Designing a minibinder against Proteiniborus FlgN

The binding site on FlgN from Proteiniborus mixes oily leucine and isoleucine side chains with charged and polar ones across several helices. A binder has to cover nonpolar surface without leaving buried polar groups short of partners.

Target sequence: MKILVEELKEVLLEELNIYEEMLELTIKKTDIIANGKINDLDNITQLENSAILRLGKLEDRREKVVNNIQKQLGTEEASTITDILNKLSDADSIKQEIDNITRKLAKVLNTLKEKNDLNSLLIKDTLEYIELNINLLTNVSERGIYNNRVQKEDTSQKISLFDTKA

Starting minibinder, 69 residues: PSPREVRRRDRNREEDIRAQNQALNAVLVSIFGPDASPADDPPVDPAFEGLTFPEAFRVDMEILEANAQ

A model of the two together, with the target as the first chain:
Amino acid sequence: MKILVEELKEVLLEELNIYEEMLELTIKKTDIIANGKINDLDNITQLENSAILRLGKLEDRREKVVNNIQKQLGTEEASTITDILNKLSDADSIKQEIDNITRKLAKVLNTLKEKNDLNSLLIKDTLEYIELNINLLTNVSERGIYNNRVQKEDTSQKISLFDTKA
Amino acid sequence: PSPREVRRRDRNREEDIRAQNQALNAVLVSIFGPDASPADDPPVDPAFEGLTFPEAFRVDMEILEANAQ
């Protein structure tokens, strides 16, 4: 039991450190998007993908450790980390250490979600703005032809500007 | 890169961000359970309550207009 609970603490602390790295990257994304430098996001995305791979390995480790702890406690399969902590003695200092780590995790994870929601909205609004300007330029070209000459639809110009089949 | 390639890349980035939030929710549930609420709410800095949509949109408009010159 003691070895498994120490491994659980170690995995959670490693995950916390990586989520703190991701939070720094996510804050940097907001700045890049707000300054209209969306093309610079590729470098940030590569760093995030590296962190996500490391997190996946840690999540696999955590799942195995939690399953082994559950087997030794004789508990049900759906135990959360909070459930495991409640079964530890309050006199055991490792309980307090893990509780502190999980509280920090909750704060970082929720902050990441809020920043991700903001960044997603900013990217979506930038995409809609670009499409509106492309449509306005296409419609102005069509209306210019329509207003100045015989009425004909000019769909070929719009197709040639934007339609590339992958 | 073409405008179509730029739009596809940027849409993929938006989708990746949303997928991260699904993964973050799964971690929160694994720690705290299906009704995962934060152990404490992060303090909100009133002076920096994040970019609002109108402020971010206006900045992007000014940058795009300047680049179109």

All structures and outcomes here are computed rather than measured, with each effect judged by comparing predicted interfaces. Every round mutates the parent, the best design so far, which is replaced only by a variant that improves on it. Residues belong to the binder unless marked as the target's.

Problem 1. A39 lies in a loop and has no lasting contact with the target. What does A39→V do?

Solution. Predicted binding stays about the same, so the starting design remains the parent. The binder shifts on the target, but valine finds no partner either, which probably leaves its extra bulk unused.

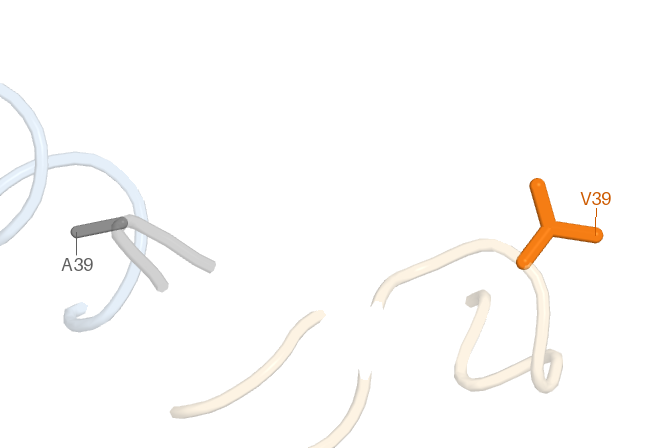
A39→V, with the old binder overlaid on the new pose and no target residue near enough to draw; close-ups show old side chains gray, new ones orange and target residues blue. The close-ups each come from a single predicted structure, whose polar contacts are dashed; a bond that most other predictions lack is treated as absent in the text.

Problem 2. D10, in the first helix, rests against target L127. How does D10→L fare?

Solution. The variant is a far better predicted binder and becomes the parent. In a shifted pose, L10 nestles among target I38, I123, T126 and L127. R4 gains contact with target I134 and T138, and R9 with target I38, while R13 loses a hydrogen bond to the target backbone. The likely reason for the gain is that this largely nonpolar patch suits leucine, whereas aspartate is costly to strip of water.

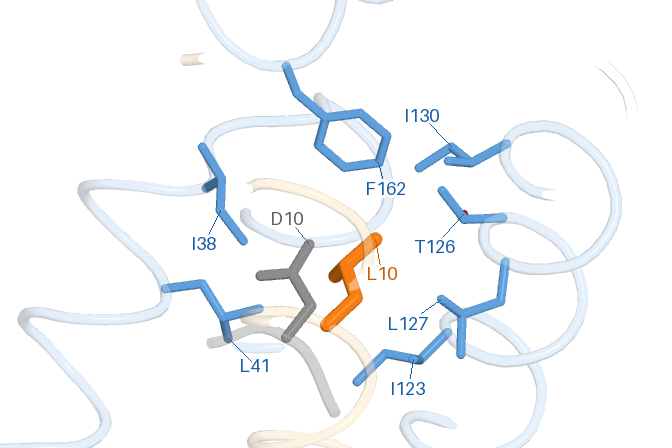
D10→L among target I38, I123, T126 and L127.

Problem 3. R4, early in the first helix, touches target I134 and hydrogen-bonds to target T138. What follows from reversing its charge with R4→E?

Solution. The prediction hardly moves, and the parent stays. E4 keeps the contact with target I134 but lacks the hydrogen bond, suggesting that neither that bond nor the positive charge matters much.

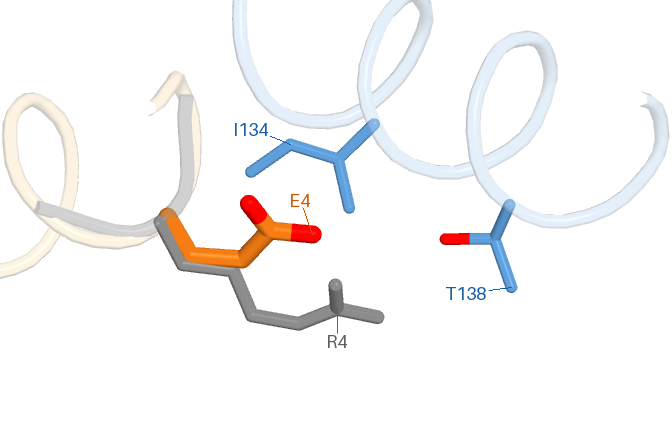
R4→E beside target I134 and T138.

Problem 4. L10 contacts target I38, I123, T126 and L127, while loop residue D41 forms a salt bridge with target K113. What happens with L10→I and D41→M together?

Solution. The pair makes a far poorer predicted binder and is dropped. I10 misses target T126, and M41 gives up the salt bridge and only grazes target N110. As the pose moves, R11 loses its salt bridge to target E131, and E14 parts from target S120. Isoleucine, branched close to the backbone, may fit the patch less well, but this round cannot separate the two mutations.

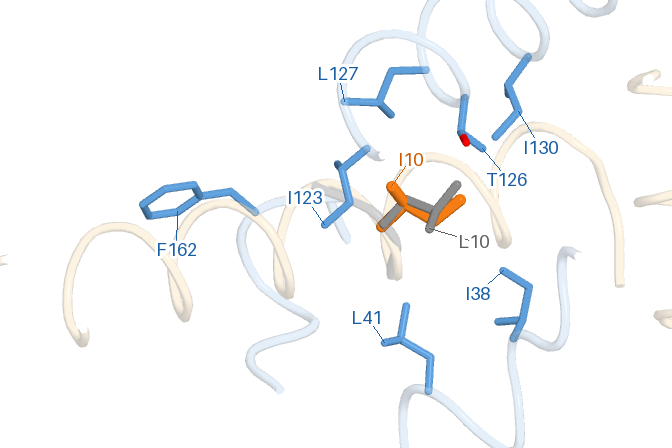
L10→I among target I38, I123, T126 and L127.

Problem 5. E14, in the first helix, hydrogen-bonds to target S120, lies against target I123 and forms a salt bridge with target K124. What is the effect of E14→P?

Solution. This is a poorer predicted binder, so E14 stays. Proline still touches target I123 and K124 but makes neither polar link. R11 also loses target L127 and E131, and R4 its bond to target T138. The missing carboxylate probably matters, and proline may also strain the helix because it has no backbone amide hydrogen.

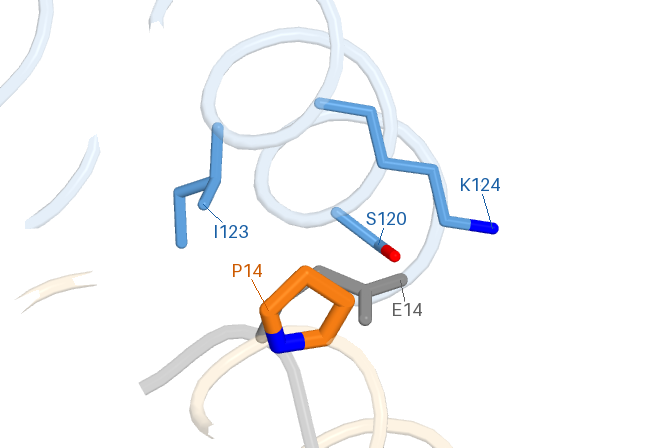
E14→P beside target S120, I123 and K124.

Problem 6. N21, midway along the first helix, hydrogen-bonds to target N116 and D117 and to the backbone of target K113. How does N21→I compare?

Solution. It is about level with the parent as a predicted binder and is not adopted. I21 lies against target N116 and D117 without those bonds, and Q20 loses its own bond to target N116. Nonpolar packing and easier shedding of water may offset the losses.

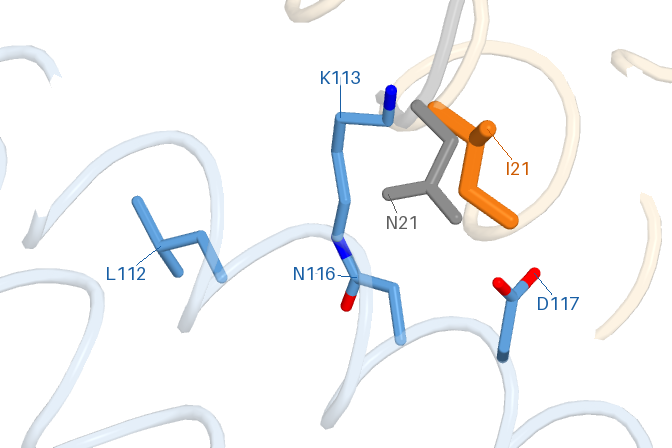
N21→I near target K113, N116 and D117.

Problem 7. L64, in the second helix, has no stable partner on the target. Does L64→I alter the prediction?

Solution. It makes no appreciable difference, and the parent is retained. I64 is equally unengaged, so the change in branching presumably has nothing to act on.

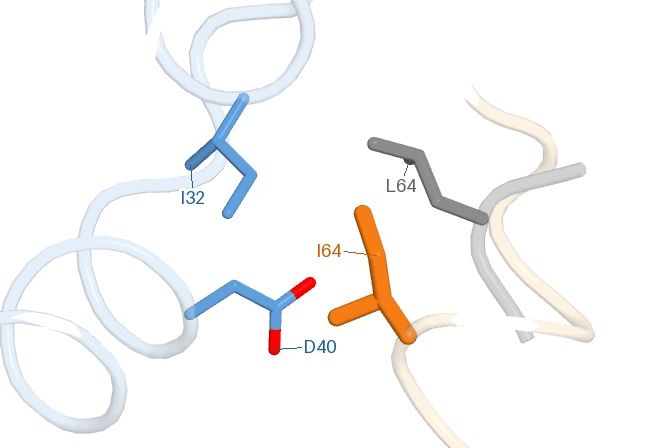
L64→I, with the old binder overlaid on the new pose and target I32 and D40 drawn.

Problem 8. L28, in the first helix, meets target A106 and L109, and loop residue G33 brushes target T80. What comes of L28→Y with G33→H?

Solution. The result is neither a better nor a poorer predicted binder, and neither mutation is kept. Both new residues keep the old partners, although the pose adjusts and L24 slips off target K113. This end of the site seems able to accommodate larger side chains without rewarding them.

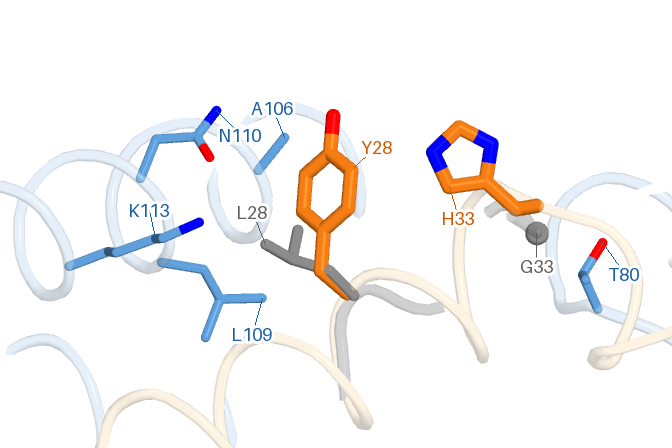
L28→Y and G33→H near target T80, A106 and L109.

Problem 9. Loop residue D41 pairs its charge with target K113. What does D41→S do?

Solution. Predicted binding is essentially unchanged, and D41 remains. Serine makes no lasting contact, so the salt bridge appears dispensable. That turns suspicion toward L10→I in round 4, although methionine at position 41 could carry a cost that serine does not.

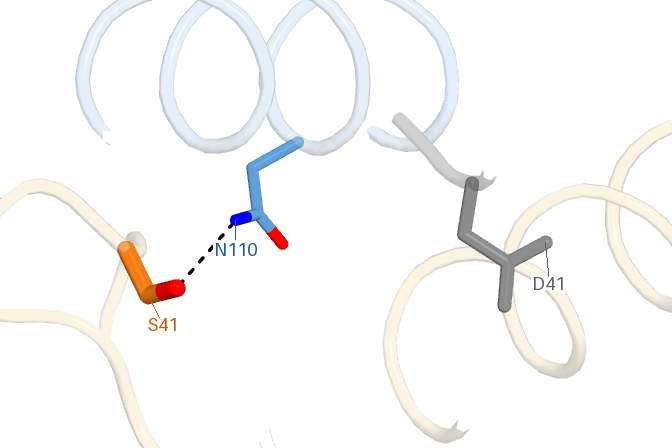
D41→S near target N110, with the old binder overlaid on the new pose.

Problem 10. R4 contacts target I134 and T138, and E14 engages target S120, I123 and K124. How do R4→E and E14→L fare together?

Solution. A far poorer predicted binder results, and the parent stands. E4 has no steady partner, while L14 touches the same residues as E14 without the hydrogen bond or salt bridge. Since R4→E alone is neutral, E14→L is the likelier cause, though a joint effect is possible. Leucine suits helices, so the fault it shares with proline is probably the loss of glutamate's polar links.

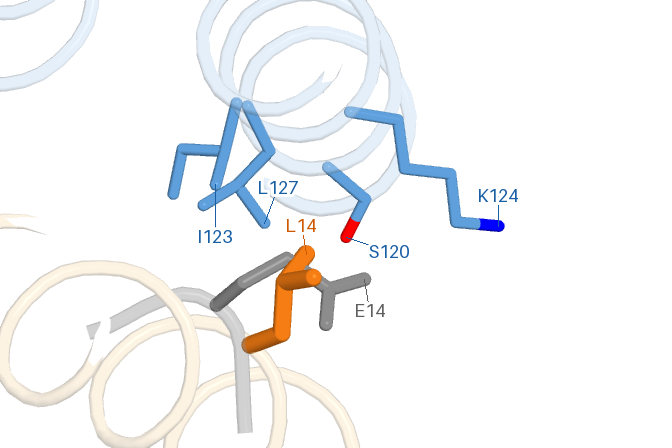
E14→L beside target S120, I123, K124 and L127.

Problem 11. E65, in the second helix, makes no sustained contact with the target. What does the charge reversal E65→K bring?

Solution. The two designs are comparable predicted binders, so E65 stays. The pose shifts and E14 packs less against target S120, but K65 finds no partner, which probably explains why its charge matters little.

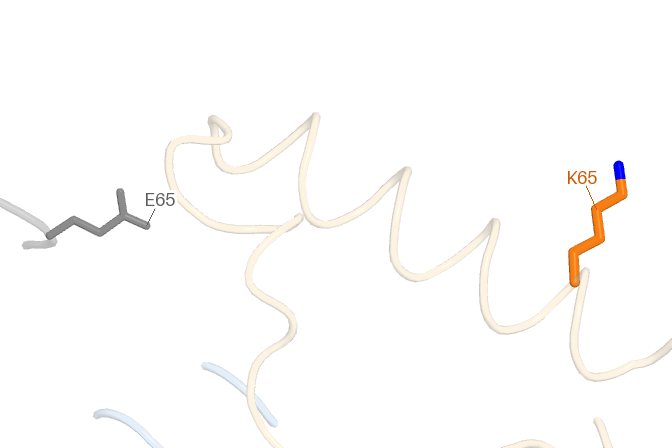
E65→K, with the old binder overlaid on the new pose and no target residue near enough to draw.

Problem 12. D16, in the first helix, just reaches target T45. What happens when D16→N removes its charge?

Solution. The prediction holds steady, and the parent is unchanged. Asparagine makes the same glancing contact, apparently too marginal for the choice of acid or amide to count.

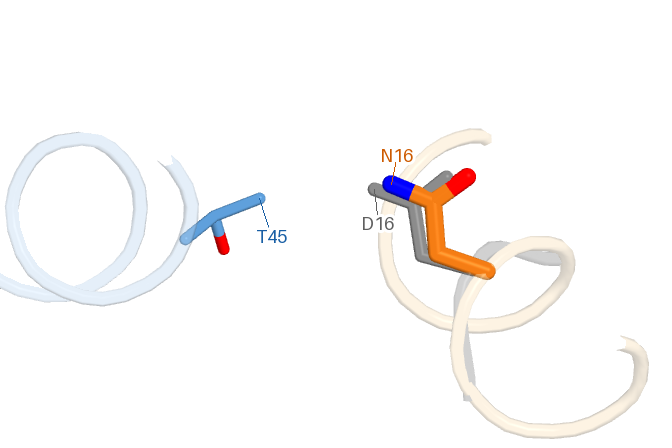
D16→N beside target T45.

Problem 13. In the first helix, L24 sits against target Y19, L112 and K113, and N25 hydrogen-bonds to target K113. What results from L24→Q with N25→M?

Solution. Predicted binding is much as before, and the pair is not carried forward. Q24 touches target Y19, L109 and L112, while M25 has no steady partner. R13 gains a hydrogen bond to target T45 and S30 a backbone bond to target I81, whereas R4 and E14 lose theirs to target T138 and S120, respectively. Gains and losses may cancel.

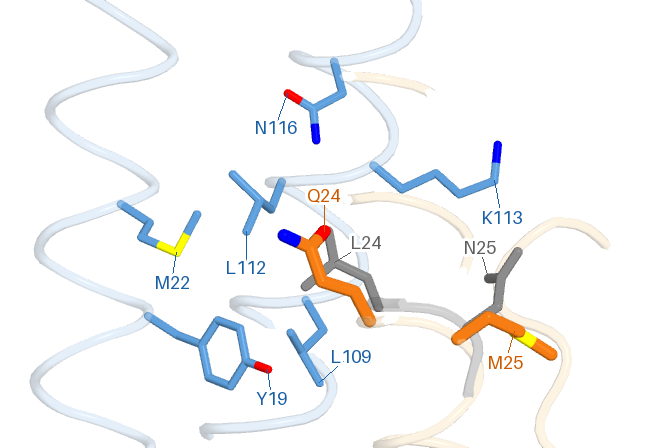
L24→Q and N25→M near target Y19, L109, L112 and K113.

Problem 14. R4 touches target I134 and bonds to target T138, while L64 has no regular partner. How does R4→K with L64→I compare?

Solution. The variant roughly ties with the parent as a predicted binder and does not replace it. K4 keeps only target I134, and I64 stays unengaged. As in round 3, the hydrogen bond seems optional.

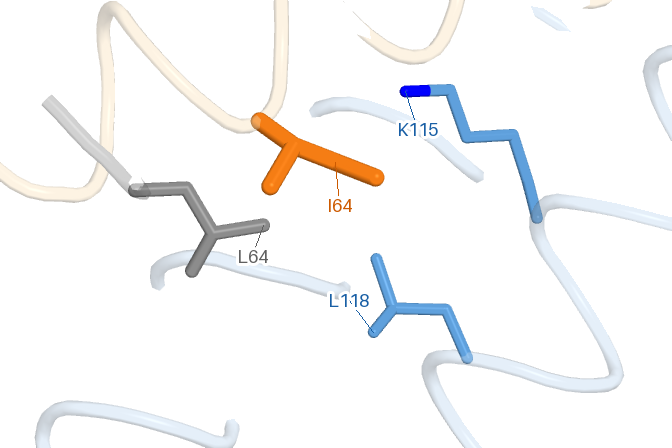
L64→I, with the old binder overlaid on the new pose and target K115 and L118 drawn.

Problem 15. P3, at the start of the first helix, contacts target I134 and I159. What does P3→F do?

Solution. Little changes in predicted binding, so P3 is kept. F3 meets target I134 and K158, and R4 loses its bond to target T138. The ring seems merely to trade one peripheral contact for another.

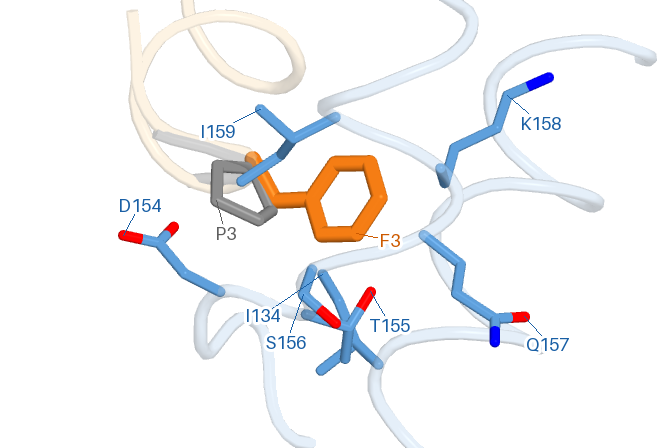
P3→F near target I134, K158 and I159.

Problem 16. F53, in the second helix, has no persistent target contact in the parent. What is the effect of F53→A?

Solution. The mutation gives a better predicted binder, which becomes the parent. A53 rests against target E59, neighbouring P54 gains target D60 and E63, and S30 forms a backbone hydrogen bond with target I81, although R4 loses its bond to target T138. Removing the bulky ring plausibly lets the second helix settle against the target.

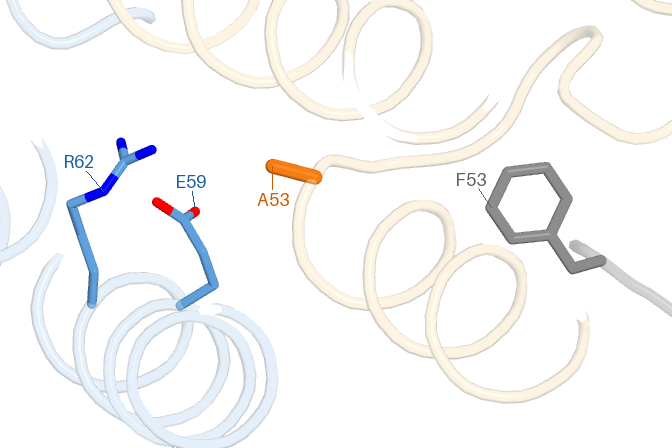
F53→A near target E59 and R62, with the old binder overlaid on the new pose.

Problem 17. In this parent, L64 lies against target N49 and I52. How does L64→I fare here?

Solution. Now the variant is a poorer predicted binder, and L64 stays. I64 loses both contacts and the binder's D60 leaves target I52, although V6 gains target I130. The same mutation is neutral in rounds 7 and 14, so leucine's shape apparently matters only once this position touches the target.

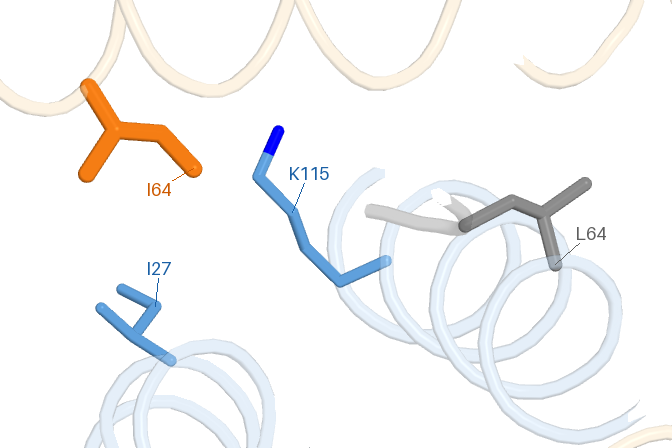
L64→I, with the old binder overlaid on the new pose and target I27 and K115 drawn.

Problem 18. Loop residue S37 has no steady partner, and the binder's D60, in the second helix, touches target I52. What follows from S37→V with D60→L?

Solution. Together they yield a better predicted binder, and both are kept. V37 grazes target K113, and L60 lies against target I52. Q20, I31 and P54 lose contact with target M22, L105 and D60, respectively. Replacing a charge with leucine beside an isoleucine is a plausible source of the gain, but neither mutation is tested alone.

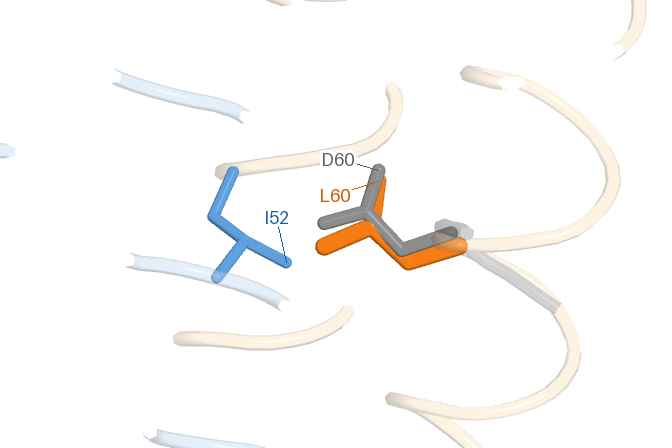
D60→L beside target I52.

The best design overall carries D10→L, S37→V, F53→A and D60→L. It is a far better predicted binder than the start, and its interface is modelled with confidence.

Final sequence: PSPREVRRRLRNREEDIRAQNQALNAVLVSIFGPDAVPADDPPVDPAFEGLTAPEAFRVLMEILEANAQ

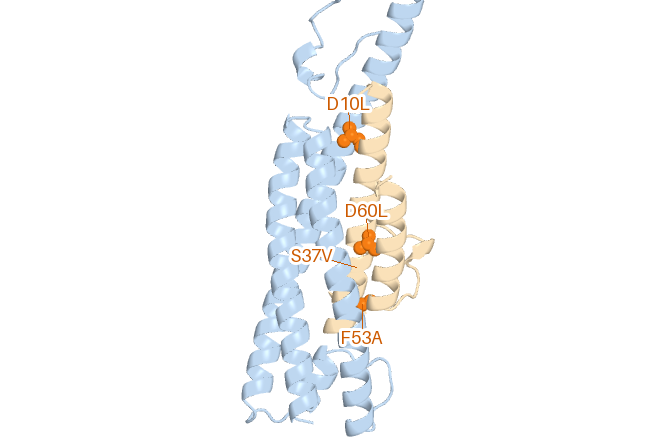
The final complex, with the target pale blue, the binder pale orange and side chains that differ from the start as orange spheres.

For this target, the predictions favor a first helix that combines nonpolar packing with well-placed charge. They prefer leucine at position 10, against target I38, I123, T126 and L127, and glutamate at position 14, beside target S120 and K124. Nearby arginines pair with target D42 and E131, and I17, I31 and F32 extend the packing, though none of these is tested directly. Positions 3, 4, 16, 21, 24, 25 and 28 appear more tolerant.

On the second helix, the predictions favor small alanine at position 53 and, with that in place, leucine at position 64 against target N49 and I52. Leucine at position 60 is favored in company with valine at 37. They argue against aspartate and probably isoleucine at 10, proline and probably leucine at 14, a bulky ring at 53, and isoleucine at 64 once that position meets the target.